# Tuning a nanobody against a DUF542 domain protein

The surface this nanobody covered was mostly helical: a hydrophobic patch bordered by acidic side chains, glutamines and short loops. It belonged to a DUF542 domain-containing protein from Planctomycetota, and the sequence used may represent just one domain.

Target sequence: MAMESPEADCDLDTSVPDWIIDHPETLCVFEEFGIDYSCGGKSLGYACDQQGIDKQLVLTALRQKIRTSTTAKRGKGDGDSPGQSH

Starting nanobody: QVQLQESGGGLVQAGDSLRLSCAASGRSFSDLDMGWFRQAPGKEREFVAASFSFPIYADSVKGRFTISRNNAKNTVYLQMNSLKPEDTAVYYCVAFELKINRGTGGLGMEQYWGQGTQVTVSS

The two are predicted to dock like this:
């Protein structure tokens, strides 16, 4: 009964491309923060430092995005989203 | 260019609530993402909450603090409930703006910081 899904927890040492490969929903978060994902090899932590963006802010945003997408996978309708804001 | 004015800080007792406000001027508020950071004496500045396309909270404040915004007033709020002495800090409002970085041709995140407001929570 312990065949739980492995922790798919990417962290600050995970490369930005690997975050997106493992969790395609995170692409929009990287775009929102202006973090370049087109070049391989940079860890999330390094990319945040290069941009001067707080690492915990970005890490938390990514993890919340993954969690939200996982809990919503049952519904196919897009009608449960709140109003548009940006 | 963007000017931020925090208010609402003060001295309170543990368990009390406070509501911080941050008004932005100089640019359209609807184009900016907003957030709050804090810095306690002798510690590094740390992330508290941010209002990007979805609200984001540090683990230490999740469930106690709520970020909200009023675009018509160009104001972001931080409602702080169940305050603890460890929440004592200077709280900074920050605005985030994506711009094209002409030096690299890529996107850069510009950040505009307020002056800070002191929150002190006594036991």
């Amino acid at each position: 009964m312990a065949m739980e899904s492995p922790e798919a927890d990417c962290d600050l040492d995970t490369s930005v491309p690997d975050w997106i490969i493992d969790h395609p929903e995170t692409l929009c978060v990287f775009e929102e923060f202006g973090i370049d994902y087109s070049c391989g090899g940079k860890s999330l932590g390094y990319a945040c430092d290069q941009q001067g963006i707080d690492k915990q802010l970005v890490l938390t945003a990514l993890r919340q995005k993954i969690r939200t997408s996982t809990t919503a996978k049952r519904g196919k309708g897009d009608g449960d989203s709140p109003g548009q804001s940006h | 260019q963007v000017q931020l004015q925090e208010s609402g800080g003060g001295l309170v007792q543990a368990g009390d609530s406070l509501r911080l406000s941050c008004a932005a001027s100089g640019r359209s508020f609807s184009d900016l993402d907003m957030g709050w950071f804090r810095q306690a004496p002798g510690k590094e500045r740390e992330f508290v909450a941010a209002s990007f396309s979805f609200p984001i909270y540090a683990d230490s404040v999740k469930g106690r603090f709520t970020i909200s915004r009023n675009n018509a007033k160009n104001t972001v709020y931080l409602q702080m409930n169940s305050l603890k002495p460890e929440d004592t800090a200077v709280y900074y409002c920050v605005a985030f703006e994506l711009k094209i970085n002409r030096g690299t041709g890529g996107l850069g995140m510009e950040q505009y910081w307020g002056q800070g407001t002191q929150v002190t929570v006594s036991s």

All structures and outcomes here were computed, with each effect resting on a model's assessment of the interface rather than on measurement. Numbering runs sequentially along each chain, without an antibody scheme.

Initially, the binder's CDR2 lay across target Glu32, Phe33, Leu57, Thr60 and Ala61, while CDR3 reached Phe33 and Gly52. Each design was made from, and compared with, the best so far, called the parent sequence. Mutations always refer to the binder.

## 1. Ser30 to Arg, Phe96 to His, Leu107 to Tyr

Changing Ser30 to Arg in CDR1, with Phe96 to His and Leu107 to Tyr in CDR3, gave a large predicted loss. Ser30 had made no consistent contact, while Phe96 had grazed target Leu57 and Leu107 had skimmed target Gly34 and Gln51. The variant could not be placed reliably, leaving the cause unclear.

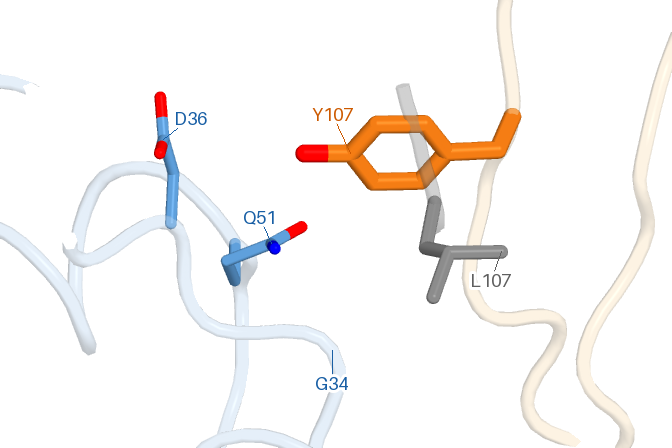
Leu107 to Tyr, overlaid on the earlier pose, with the old side chain gray, the new one orange and target Gly34, Asp36 and Gln51 blue. These views use one predicted model apiece and draw its polar contacts as dashes; the text goes by what most predictions agree on, which may be fewer bonds.

## 2. Asp33 to Gly

Asp33 to Gly, in CDR1, was predicted to improve binding. The aspartate had sat near target Glu32, so removing it probably relieved repulsion between negative charges. Glycine made no lasting contact itself, but binder Met109 gained a backbone hydrogen bond to target Gln51. This became the parent sequence.

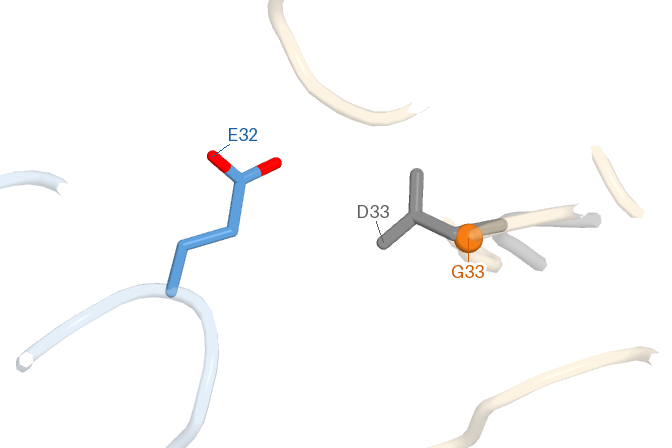
Asp33 to Gly beside target Glu32.

## 3. Gly33 to Lys, Phe54 to Met, Leu98 to Phe

With Gly33 to Lys, Phe54 to Met in CDR2 and Leu98 to Phe in CDR3, the design ranked lower. Lysine formed a salt bridge with target Glu32, and Phe98 pressed against target Glu32 and Phe33, which leucine had only brushed. However, Met54 gave up the ring's packing with target Val29 and Ala61, and backbone hydrogen bonds to target Gln51 and Gln64 disappeared. Those losses may have outweighed the new contacts.

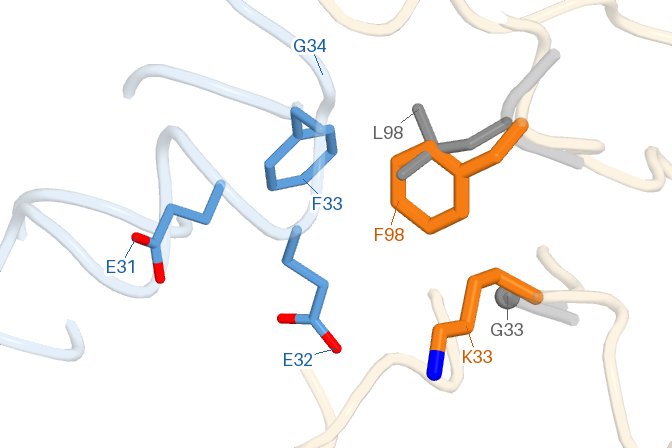
Leu98 to Phe and Gly33 to Lys with target Glu31, Glu32, Phe33 and Gly34.

## 4. Met109 to Gln

Computed binding fell sharply with Met109 to Gln in CDR3. Methionine had nestled against target Phe33 and Ile53. Glutamine kept the Ile53 contact but traded packing with Phe33 for a hydrogen bond to its backbone. The pose shifted, and binder Phe54 and Leu107 lost their packing. A polar amide seemed a poor substitute for hydrophobic contact here.

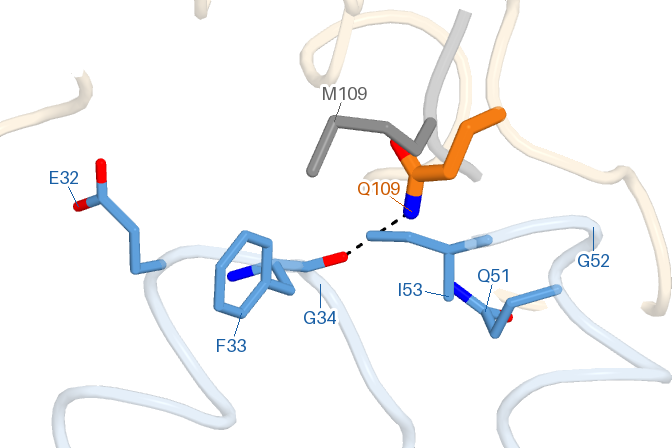
Met109 to Gln among target Phe33, Gln51 and Ile53.

## 5. Leu107 to Thr, Gly108 to Arg, Met109 to Gln

The CDR3 combination of Leu107 to Thr, Gly108 to Arg and Met109 to Gln badly underperformed in silico. Thr107 lost leucine's contact with target Gly34, and Arg108, like glycine, only grazed target Gln51. Gln109 again failed to pack against target Phe33. Since that mutation had been costly alone, its companions could not be judged.

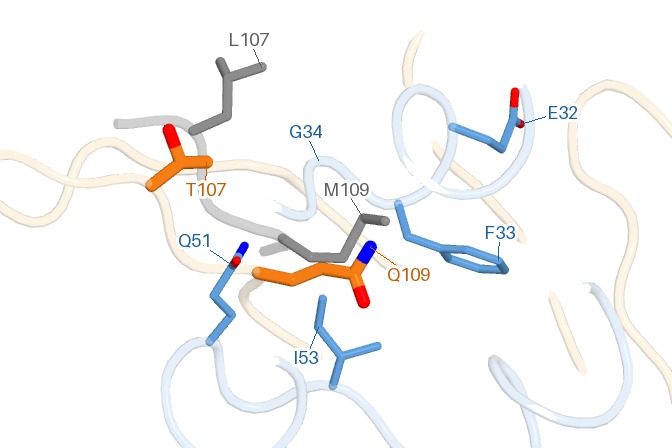
Met109 to Gln and Leu107 to Thr near target Phe33, Gly34, Gln51 and Ile53.

## 6. Phe52 to Arg, Phe96 to His, Met109 to His

Phe52 to Arg in CDR2, together with Phe96 to His and Met109 to His, ranked far lower. Between them, the original side chains had covered target Glu32, Phe33, Ile53 and Leu57. No dependable pose emerged, plausibly because polar groups now faced the hydrophobic patch.

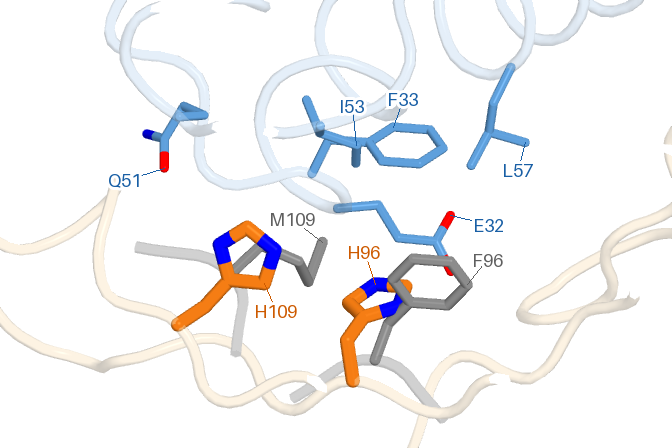
Met109 to His and Phe96 to His, overlaid on the earlier pose, with target Phe33, Ile53 and Leu57.

## 7. Gln111 to Thr

Gln111 to Thr, in CDR3, was predicted to impair binding. Glutamine had hydrogen-bonded to the backbone of target Gly52, which the shorter, branched threonine scarcely reached. Binder Leu107 and Met109 also lost their backbone bonds to target Gln51, suggesting that the amide had helped hold the loop in place.

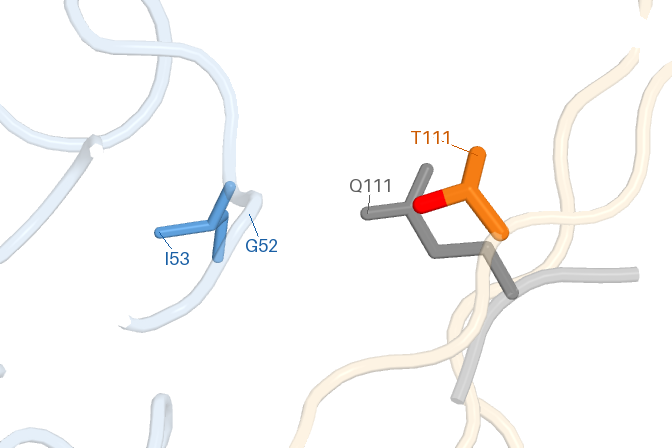
Gln111 to Thr beside target Gly52 and Ile53.

## 8. Ser53 to Glu, Phe54 to Ile, Tyr57 to Phe

A steep predicted loss followed Ser53 to Glu, Phe54 to Ile and Tyr57 to Phe, all in CDR2. Ser53 had hydrogen-bonded to target Glu32, Phe54 had rested against target Val29 and Ala61, and Tyr57 had made a backbone bond to target Gln64. The new pose was uncertain. Repulsion between binder Glu53 and target Glu32 was one plausible contributor.

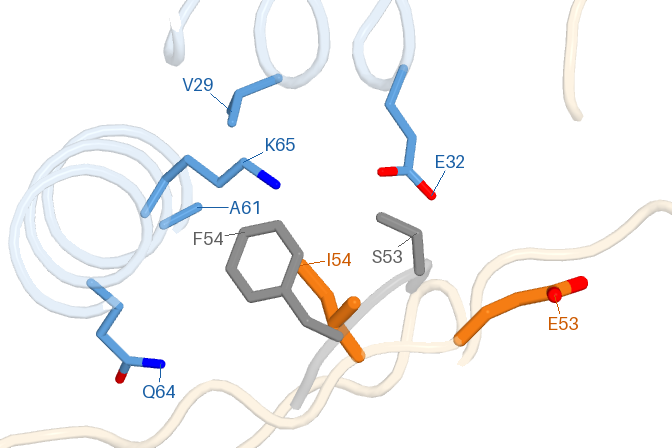
Phe54 to Ile and Ser53 to Glu, overlaid on the earlier pose, with target Val29, Glu32 and Ala61.

## 9. Phe52 to Tyr, Met109 to Leu, Gln111 to Trp

Computed binding dropped heavily with Phe52 to Tyr, Met109 to Leu and Gln111 to Trp. These positions had covered target Phe33 and bonded to the target Gly52 backbone. Even though the first two mutations were chemically conservative, the model found no convincing arrangement, and no single mutation could be blamed.

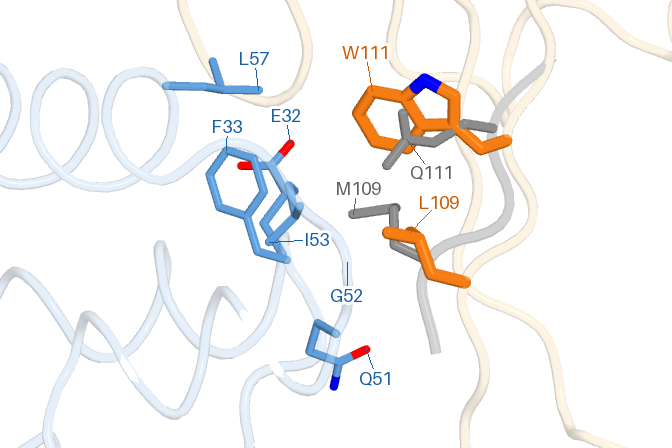
Met109 to Leu and Gln111 to Trp, overlaid on the earlier pose, with target Phe33, Gly52 and Ile53.

## 10. Leu107 to Met

Leu107 to Met left predicted binding about the same. Methionine kept the backbone hydrogen bond to target Gln51, although the packing with target Gly34 and binder Met109's bond to Gln51 were lost. Those contacts seemed dispensable here, and the parent sequence stayed.

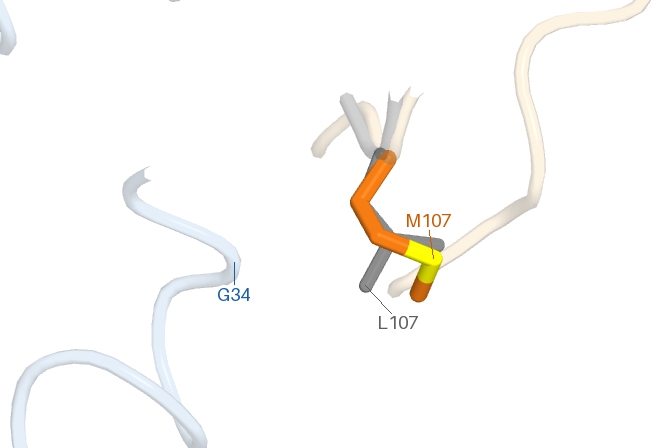
Leu107 to Met beside target Gly34.

## 11. Phe54 to Leu

On its own, Phe54 to Leu underperformed in silico. The ring had spanned target Val29 and Ala61, whereas leucine merely brushed target Gln64, and CDR3 lost its backbone bonds to target Gln51. Hydrophobicity alone appeared insufficient, perhaps because a broad aromatic face was needed to reach these helices.

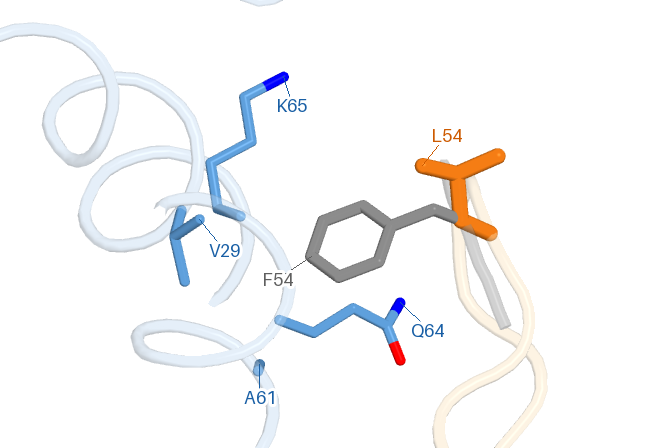
Phe54 to Leu with target Val29, Ala61, Gln64 and Lys65.

## 12. Leu98 to Phe

Tried alone, Leu98 to Phe ranked lower. The ring packed against target Phe33, where leucine had made only glancing contact, and the binder's framework gained contacts with target Gln56. But binder Phe54 left target Ala61, and binder Ile56 left target Leu57. The extra bulk may have unsettled CDR2.

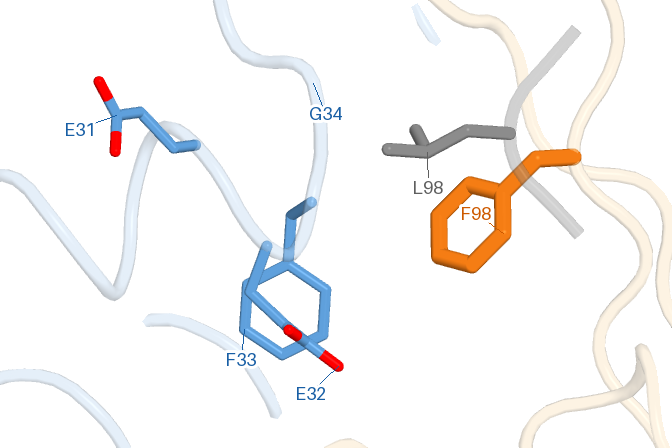
Leu98 to Phe facing target Glu31, Glu32, Phe33 and Gly34.

## 13. Ile56 to Leu, Phe96 to Trp, Leu107 to Phe

Ile56 to Leu in CDR2, with Phe96 to Trp and Leu107 to Phe, was predicted to impair binding severely. Ile56 had fitted against target Leu57, Thr60 and Ala61, Phe96 against Leu57, and Leu107 against target Gly34. All stayed hydrophobic, so shape may have mattered, but there was no trustworthy pose to show how.

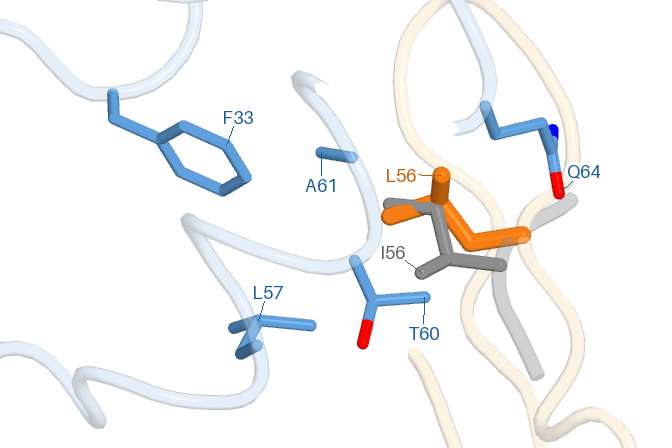
Ile56 to Leu with target Leu57, Thr60 and Ala61.

## 14. Phe54 to Trp, Leu107 to Thr, Met109 to Trp

Phe54 to Trp, Leu107 to Thr and Met109 to Trp together produced a predicted gain. Trp54 left target Ala61 and lay against target Cys28, Val29 and Glu32. Thr107 gave up target Gly34 and hydrogen-bonded to target Gln51. Trp109 kept methionine's packing with target Phe33 and Ile53, extended it to Gln51, and bonded to the Phe33 backbone. Unlike glutamine, its indole could offer both a hydrogen bond and a broad nonpolar face.

Elsewhere, binder Asp59 gained a salt bridge with target Arg67. No mutation could be credited individually, and all three entered the parent sequence.

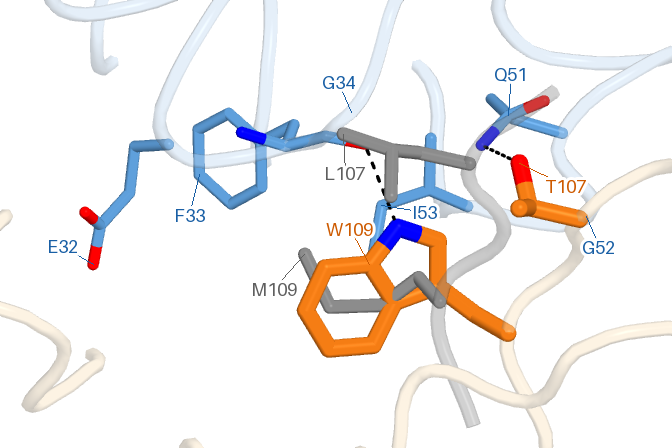
Met109 to Trp and Leu107 to Thr among target Phe33, Gly34, Gln51 and Ile53.

## 15. Gly33 to Lys, Leu98 to Phe, Gln111 to Asn

Computed binding went up with Gly33 to Lys, Leu98 to Phe and Gln111 to Asn. Lys33 only approached target Glu32, without a salt bridge. Phe98 settled against target Gly34, whereas leucine had grazed target Gln51, and Asn111 preserved the amide's hydrogen bond to the target Gly52 backbone.

Phe98 had been unfavorable alone, so its effect may have depended on its neighbors, though the contacts did not clearly explain the gain. All three mutations were carried forward.

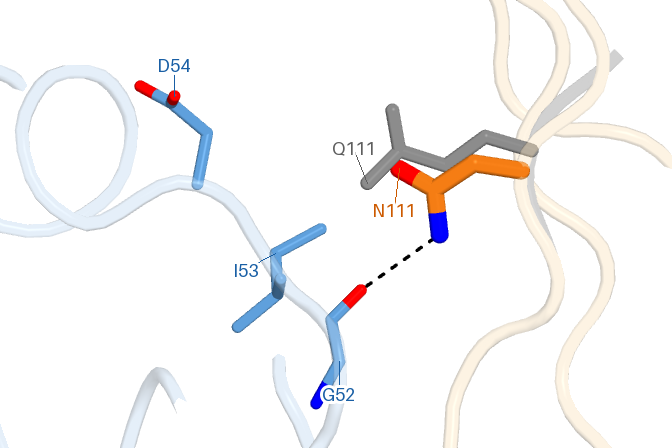
Gln111 to Asn beside target Gly52, Ile53 and Asp54.

## 16. Pro55 to Arg

Pro55 to Arg, in CDR2, ranked about level with the parent sequence. Both residues bonded to target Gln64 through the backbone, which probably explained the tolerance. Binder Trp54 picked up contact with target Lys65, but the mutation was not kept.

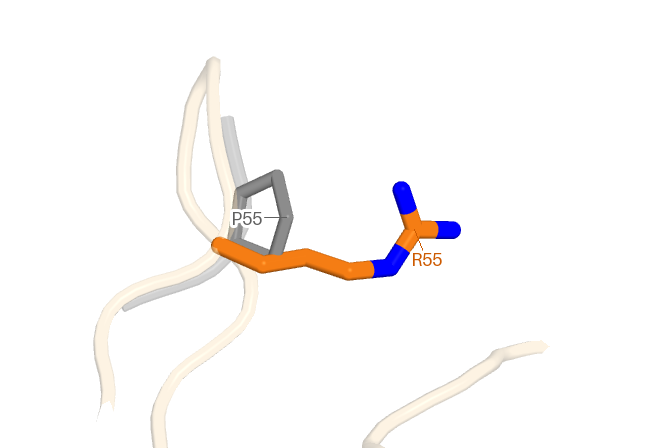
Pro55 to Arg, with no target residue close enough to be drawn.

## What the predictions favor

Design 15 was the best overall, ranking far above the start with a confidently modelled interface. It carried Lys33, Trp54, Phe98, Thr107, Trp109 and Asn111.

Final nanobody: QVQLQESGGGLVQAGDSLRLSCAASGRSFSDLKMGWFRQAPGKEREFVAASFSWPIYADSVKGRFTISRNNAKNTVYLQMNSLKPEDTAVYYCVAFEFKINRGTGGTGWENYWGQGTQVTVSS

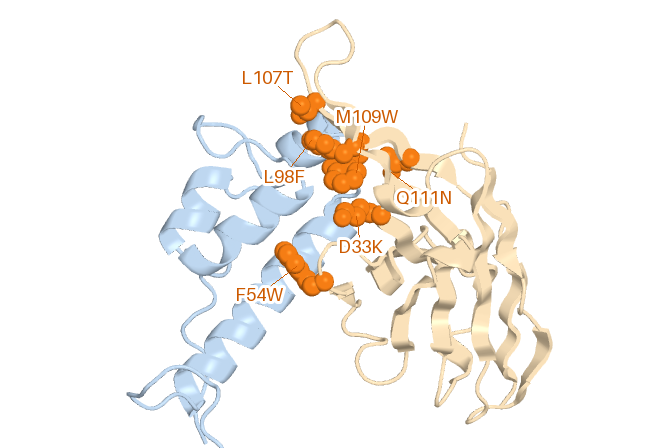
The final complex, with the target pale blue, the binder pale orange and side chains that differ from the start as orange spheres.

The predictions favor a hydrophobic center, with binder Phe47, Phe52, Ile56 and Phe96 around target Leu57. They favor an aromatic ring at binder position 54, against target Val29, and a large, mostly nonpolar side chain at binder position 109, over target Phe33 and Ile53. Tryptophan served at both, although it was only tested in combination.

At the rim, they favor an amide at binder position 111 reaching the target Gly52 backbone. The best design also paired binder Ser53 with target Glu32, Thr107 with target Gln51, and Asp59 with target Arg67, while the CDR2 backbone held target Gln64.

The predictions argue against negative charge near target Glu32 and, on the binder, against leucine at 54, glutamine at 109 and threonine at 111. Extra bulk at binder position 98 calls for caution, since it fared well only alongside other mutations.